# Antibody Fv mutants against the Arabidopsis BTB/POZ protein At4g08455

The binder covers a mostly helical surface of At4g08455, a BTB/POZ domain-containing protein from Arabidopsis thaliana. The surface mixes nonpolar, polar and charged side chains and takes in a few loop residues.

Target sequence: MRCISCREEYLPRNAGTCKECYVEAGETEEELKREIDDLKAKVAFLRLSSSLDHGTSSTSRSFTDVVLIASEDNAGSPPIPAHKSVLVSRSPVFKAMLENEMEESLSGTIKISDVSYDALRTFVYYLYTAEACLDEQMACDLLVMSEKYQVKHLKSYCERFLVTKLSPDNSLMTYAFAHQHNAKHVLDAALSQIVENMDKLTKREEYMELVEKDPRLIVEIYEAYLSKQVNTAAGGTSTSKTS

Starting Fv: VH: EVQLVESGAEVKKPGSSVKVSCKASGGSFSSYTISWVRQAPGQGLEWMGNIFPIFGKAFYAQKFQGRVTITADESTSTAYMELSSLRSEDTAVYYCARSWIMYWGHGFDYWGQGTTVTVSS VL: QSALTQPASVSGSLGQSVTISCTGTSSDVGGHNFVSWYQQHPGKAPNLMIYDVSKRSGVSNRFSGSKSGNTASLTISGLQAEDEADYYCSSYTDSSKWVFGGGTKLTVL

Modelled complex:
Amino acid sequence: MRCISCREEYLPRNAGTCKECYVEAGETEEELKREIDDLKAKVAFLRLSSSLDHGTSSTSRSFTDVVLIASEDNAGSPPIPAHKSVLVSRSPVFKAMLENEMEESLSGTIKISDVSYDALRTFVYYLYTAEACLDEQMACDLLVMSEKYQVKHLKSYCERFLVTKLSPDNSLMTYAFAHQHNAKHVLDAALSQIVENMDKLTKREEYMELVEKDPRLIVEIYEAYLSKQVNTAAGGTSTSKTS
Amino acid sequence: EVQLVESGAEVKKPGSSVKVSCKASGGSFSSYTISWVRQAPGQGLEWMGNIFPIFGKAFYAQKFQGRVTITADESTSTAYMELSSLRSEDTAVYYCARSWIMYWGHGFDYWGQGTTVTVSS
Amino acid sequence: QSALTQPASVSGSLGQSVTISCTGTSSDVGGHNFVSWYQQHPGKAPNLMIYDVSKRSGVSNRFSGSKSGNTASLTISGLQAEDEADYYCSSYTDSSKWVFGGGTKLTVL
């Protein structure tokens, strides 16, 4: 019987893993577990979440010097107190806005008109903690914000979440959305779904919308399709199940 | 927070047209599709067509092709449905309904209140 | 559109269970198509209860959806008086069109 890890022959007792590889995997697992615990401790030390626990009480929050306001709600949304130093360290856009004596820098107020209060609060919390609770709507809202404010870490997090929600049925619409918002990881994943289901999806009315809106997107789809066909043929394997 | 608000009831004469509006709020405008569904008195639900606001292009059920026009205005987040050459059989409640991009193919998660259109002489 | 077949009516007693069927074809129910279910009380807009086999958030656990072959089913257990309504199934077909079932009137006895 051969070990599936090291390929050495052994007596069958660990279902295809020799004793030496089984013990080494266990030691590696324990080492990685300690590294994870060490990193968690470092993250806990660096996290600034206590700075935001009382967003409505500015006097108990040492040294906040700016407020963010979601203008989508009329005059009803609470201001979100924050630190300019945090905003500028996480976003080149806030850095440019706040360092160049623009109205926001002088007034200490940043109005954001294209976002709900909940999305803005979650966005600010992410800048301090690198955490956000996502659902499908929040992931889209934060993706748009992360592109606007150039917060690449959040953009990647939202993209990974949205990729898990892809299906053939939503792939064409998601491809268009990802293109509009420069979401390359979502774009590439949607493209894969489209290429794998070309026979079905090119007959959809949504496909004709893509042709009319931006023929360059269709060129990208066909180039990806052709590249897959060429690689399959060059590999000397059976033909793919493409049309 | 997500809301679809339709325009008010209308009384129309045969041969005229009606235009119903549907104002959407909540979420990114580019992330959903608006459908129009009607229901005649005592009858079931009937899909008329939809528009993809991100494309500004509409699709129609075959039954309504040529009589219905569905449009959207991104700047106001409002969709419109116009039905021409009205007949008494067009008397119905007209709903707008949302299909979010991640729900595309799954159903309509939010509906307007409905607009009653009455066609009589 | 009445491409999907539902019974015109069903009835059940308080506390019992009922099942409403929705039958189509391999291009609208039987394939990889998702079937959604809507509850409609008189004078009100339809309300999405089930999408695919999952409940919409806030919907009672008494409602469940299933699919086998070309038939989807909505099961309502522990019937209550407020469950008396019209129920519609719907799907997005392989031809990029939405279709509805004819509707089922549920009467709670």

Binder residues are marked HC (heavy chain) or LC (light chain), and unmarked residues belong to the target. Numbering runs sequentially along each chain, not by an antibody scheme. Every structure, gain, loss and tie here is a computational estimate, not a measurement. Each mutant is compared with the parent, the best design so far.

## CDR-H1, CDR-H3 and CDR-L1

HC S28N + LC H32D ranks about the same as the starting Fv. The mutations put an amide in CDR-H1 and a negative charge in CDR-L1. Neither design can be placed reliably on the target, so there are no contacts to compare, and the start remains the parent.

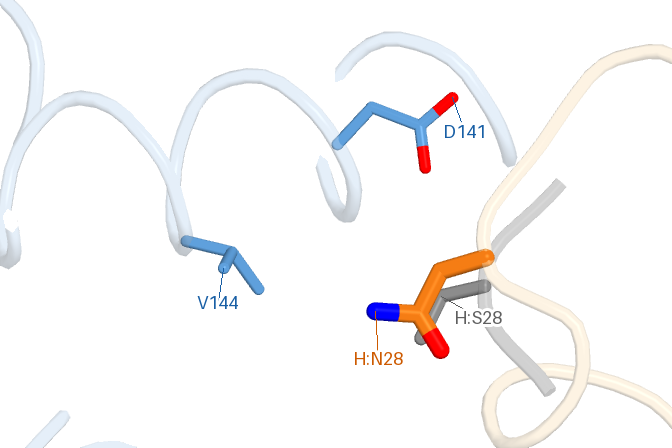
HC S28N near target D141 and V144, with the old side chain in gray, the new one in orange and target residues in blue. Only one of the repeated predictions is pictured each time, with dashes for its possible hydrogen bonds; only those that persist from model to model count as bonds in the text.

HC S28V + HC W104H leaves the ranking essentially unchanged. With a branched, nonpolar side chain in CDR-H1 and a smaller ring in CDR-H3, the binding mode is still unresolved. Neither mutation is kept.

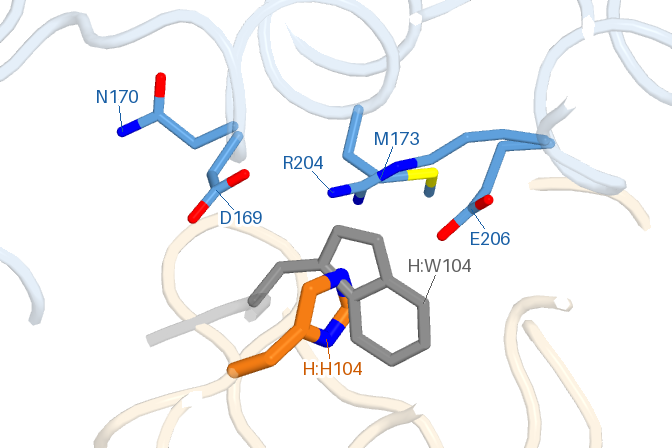
HC W104H with target D169, N170, M173, R204 and E206.

HC S28T + HC W100S + LC F34Y is a predicted gain and becomes the parent. The Fv now has a well-defined position. In CDR-H1, HC T28 hydrogen-bonds to D141 through both backbone and side chain and rests against V144, a setting that suits threonine's hydroxyl and methyl groups. HC S100 in CDR-H3 only grazes Q137, so removing tryptophan may relieve crowding. LC Y34 in CDR-L1 lies against D169. The credit cannot be divided among the three.

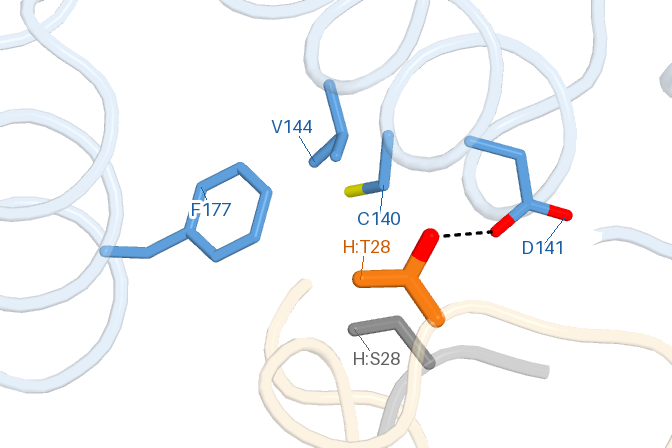
HC S28T with target C140, D141, V144 and F177.

## CDR-H2, CDR-H3 and the surface around target M173

HC F55H ranks far worse and is dropped. In the parent, this CDR-H2 phenylalanine nestles among M173, A176, E209, L210 and K213, whereas the mutant has no dependable placement. The smaller, more polar histidine is probably a poor match for the nonpolar side chains and the hydrocarbon stems of the charged ones.

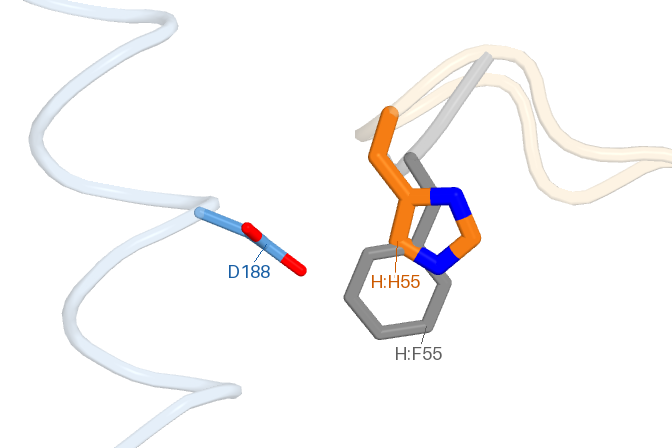
HC F55H with target D188, the old binder laid onto the new pose.

A predicted loss follows from HC S100R + LC Y34F, so the parent stands. The light contact of HC S100 with Q137 and the packing of LC Y34 against D169 give way to an uncertain pose. Like the start, this mutant pairs a bulky HC residue 100 with LC F34. Either the bulk or the missing tyrosine hydroxyl could be responsible.

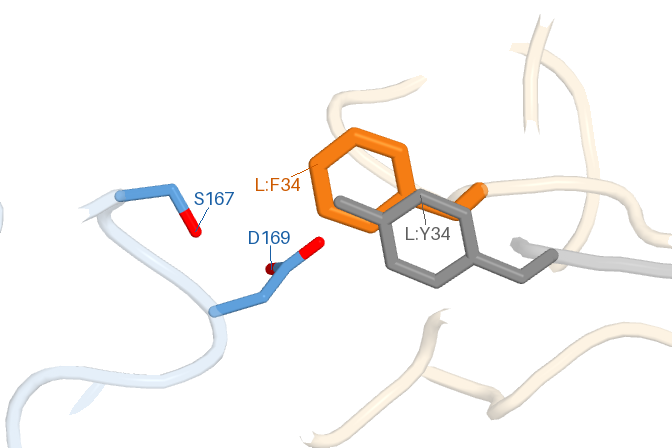
LC Y34F with target S167 and D169.

HC I101F ranks worse and is not kept. The CDR-H3 isoleucine touches M173 and F177, and phenylalanine extends this to C140 and T174. Other contacts appear, including a salt bridge from HC R98 to E136, but hydrogen bonds from HC S31 to Q137 and from the HC I54 backbone to K213 disappear. The larger ring may fit only by displacing neighbouring loops.

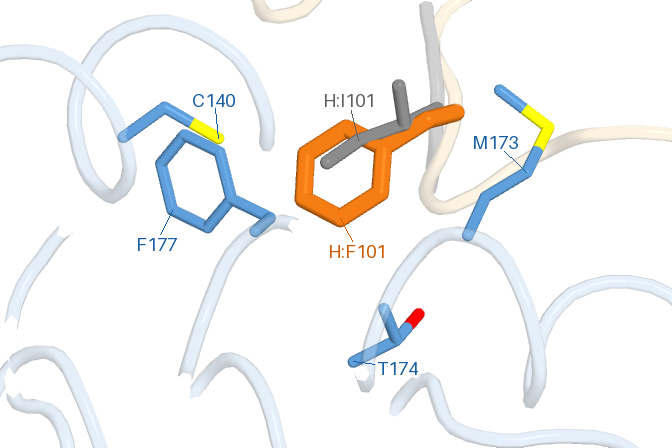
HC I101F with target C140, M173, T174 and F177.

## CDR-H2 and the target's glutamates

HC F59R brings a large predicted gain and is carried forward. Phenylalanine lies against E205 and E209 with no charge to offer them. Arginine packs along E205 and E206 and forms salt bridges with all three glutamates. Charge complementarity is the likely explanation, apparently outweighing a lost hydrogen bond between LC S96 and E206.

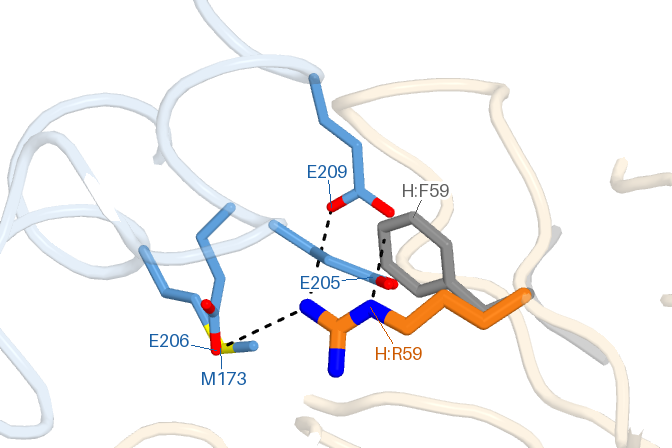
HC F59R with target M173, E205, E206 and E209.

## CDR-H1 and CDR-H2 along the target helices

HC S31M ranks far worse, and the parent is retained. This CDR-H1 serine hydrogen-bonds to Q137 and sits against C140 and F177. With methionine, the model cannot settle on a pose. In this parent, the extra length or the loss of the hydroxyl may be hard to accommodate.

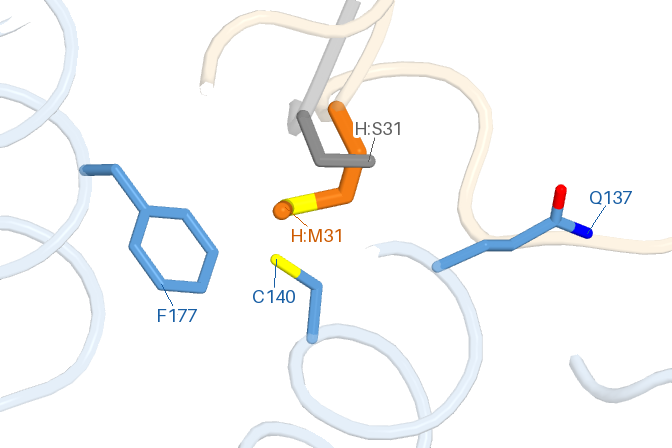
HC S31M with target Q137, C140 and F177.

HC T28K is a large predicted loss and is discarded. Threonine's hydrogen bonds to D141 and contact with V144 are replaced by no reliable arrangement. Although lysine could in principle pair with aspartate, the site seems to suit a short hydrogen-bonding side chain better than a long, flexible one.

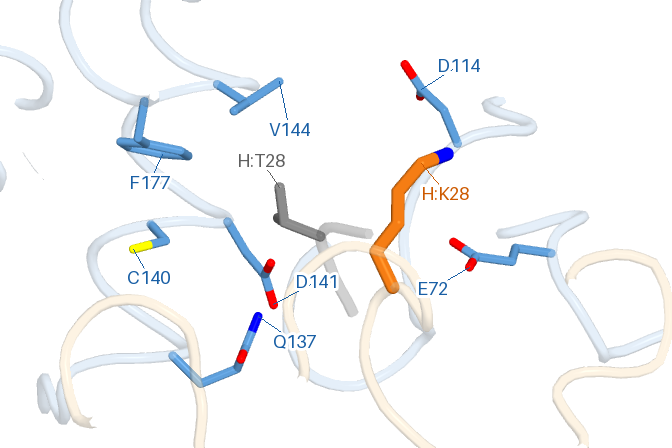
HC T28K with target residues including Q137, C140, D141 and V144.

HC F52N is roughly neutral, so the parent stays. The CDR-H2 ring leans on M173, which asparagine scarcely reaches. The Fv shifts: HC E1 gains a hydrogen bond to the Y117 backbone, while those from the HC T28 backbone to D141 and from HC S30 to H181 are lost. The tie may reflect an exchange of contacts.

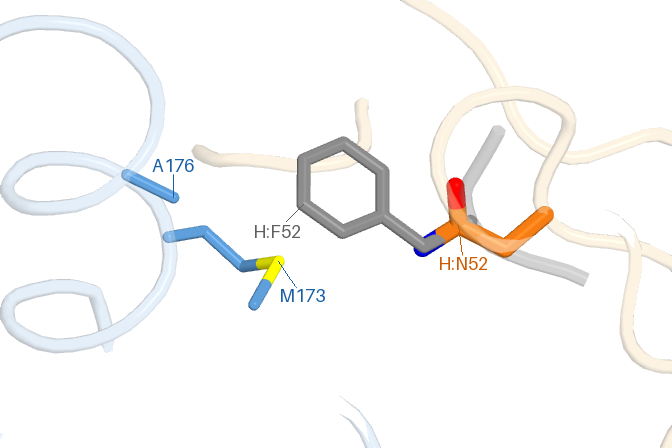
HC F52N with target M173 and A176.

## The CDR-H3 tip and neighbouring loops

HC S30W + HC M102F ranks worse, and neither mutation is kept. In CDR-H1, tryptophan trades serine's hydrogen bond to H181 for packing across F177, Q180 and H181. In CDR-H3, methionine touches E136, L162 and K165. Phenylalanine gives up K165 but adds C140, T174 and a backbone hydrogen bond to N170. Meanwhile HC S31, HC I54 and HC F55 each lose packing, suggesting that one or both rings disturb their surroundings.

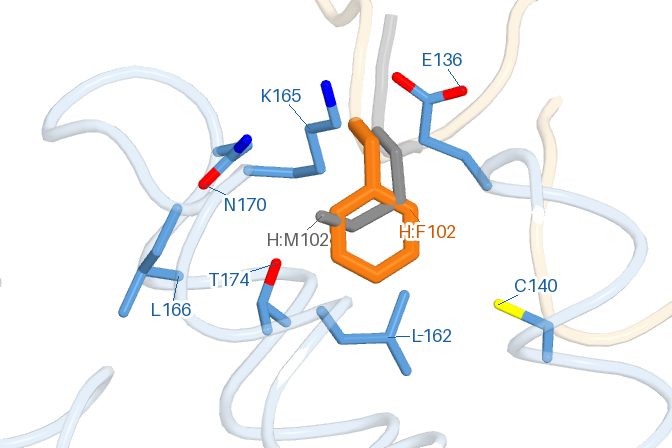
HC M102F with target E136, C140, L162, K165, L166, N170 and T174.

HC M102W + HC G105K ranks better and takes over as parent. Tryptophan retains methionine's partners, adds C140, L166 and T174, and makes a backbone hydrogen bond to N170. Where glycine has no lasting contact, HC K105 forms a salt bridge with D169, though it also approaches the positive R204. Fuller packing and the new charge pair may both help, but this mutant does not separate them.

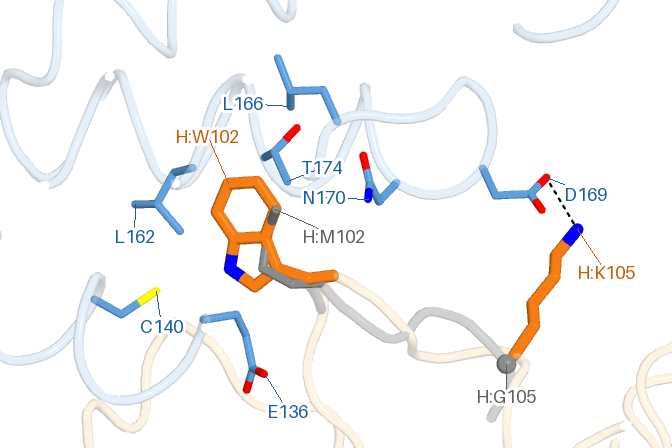
HC M102W + HC G105K with target E136, C140, L162, L166, D169, N170 and T174.

For HC K57Q + HC W102M, the predicted loss is large and the parent is unchanged. Glutamine removes the CDR-H2 charge that pairs with E212, methionine replaces the broadly packed indole, and the pose becomes uncertain. Earlier parents dock with HC M102, which hints that the salt bridge matters, although HC K57Q is not tested alone.

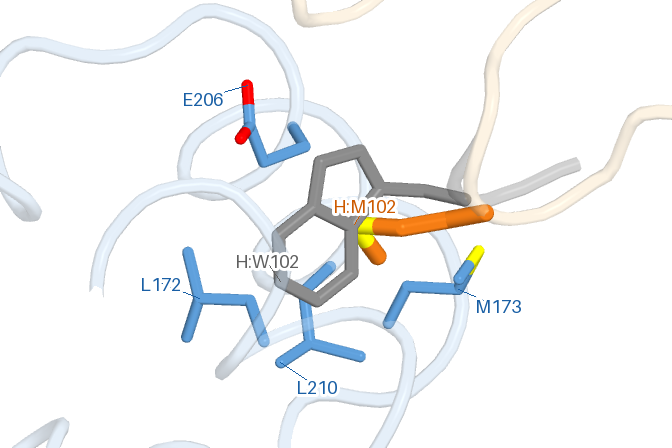
HC W102M with target L172, M173, E206 and L210, the old binder laid onto the new pose.

HC S30I + HC S31M ranks slightly better and is kept. HC I30 exchanges serine's hydrogen bond to H181 for nonpolar contact with F177, while HC M31 touches C140 and F177 as serine does. HC I54 loses F177 and Q180 but picks up M173. Since HC S31M alone ranks far worse on an earlier parent, its effect seems to depend on HC I30 or the altered CDR-H3. The contacts do not show which.

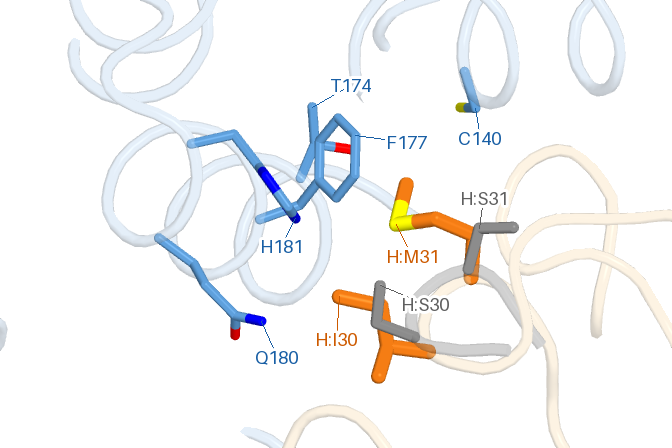
HC S30I + HC S31M with target C140, T174, F177, Q180 and H181.

## The whole interface

This last mutant is the best overall, ranking far better than the start with a confidently predicted interface. It carries HC S28T + HC S30I + HC S31M + HC F59R + HC W100S + HC M102W + HC G105K + LC F34Y.

Final Fv: VH: EVQLVESGAEVKKPGSSVKVSCKASGGTFIMYTISWVRQAPGQGLEWMGNIFPIFGKARYAQKFQGRVTITADESTSTAYMELSSLRSEDTAVYYCARSSIWYWKHGFDYWGQGTTVTVSS VL: QSALTQPASVSGSLGQSVTISCTGTSSDVGGHNYVSWYQQHPGKAPNLMIYDVSKRSGVSNRFSGSKSGNTASLTISGLQAEDEADYYCSSYTDSSKWVFGGGTKLTVL

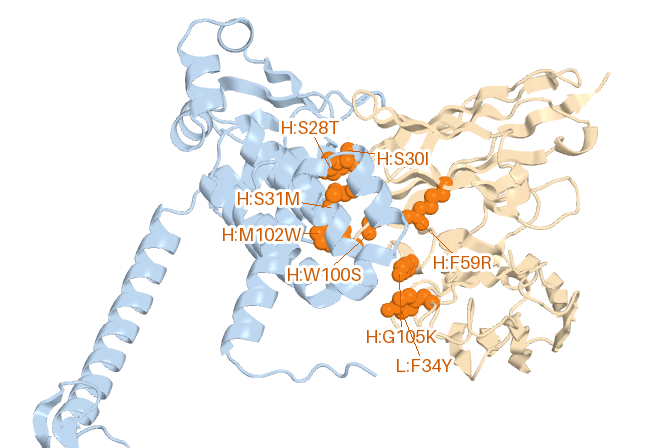
The final complex, with the target in pale blue, the binder in pale orange and side chains that differ from the start as orange spheres.

The predictions favor a heavy-chain interface with a nonpolar centre and positive charges facing the target's acidic residues. Single mutations give the clearest support to arginine at HC 59 among the glutamates, phenylalanine at HC 55 against M173 and L210, and threonine at HC 28 beside D141.

Combined mutations point, less directly, to tryptophan at HC 102 near L162 and T174, lysines at HC 57 and HC 105 opposite E212 and D169, and a small HC residue 100 together with LC Y34. Nonpolar residues at HC 30 and HC 31 against F177 are slightly favored as a pair.

The predictions disfavor histidine at HC 55, lysine at HC 28, phenylalanine in place of HC I101, the HC S30W + HC M102F pair, and HC S31M without its later context. Added bulk is not enough on this surface, since a mutant can touch more of the target at one position and still rank worse as neighbouring loops lose contact.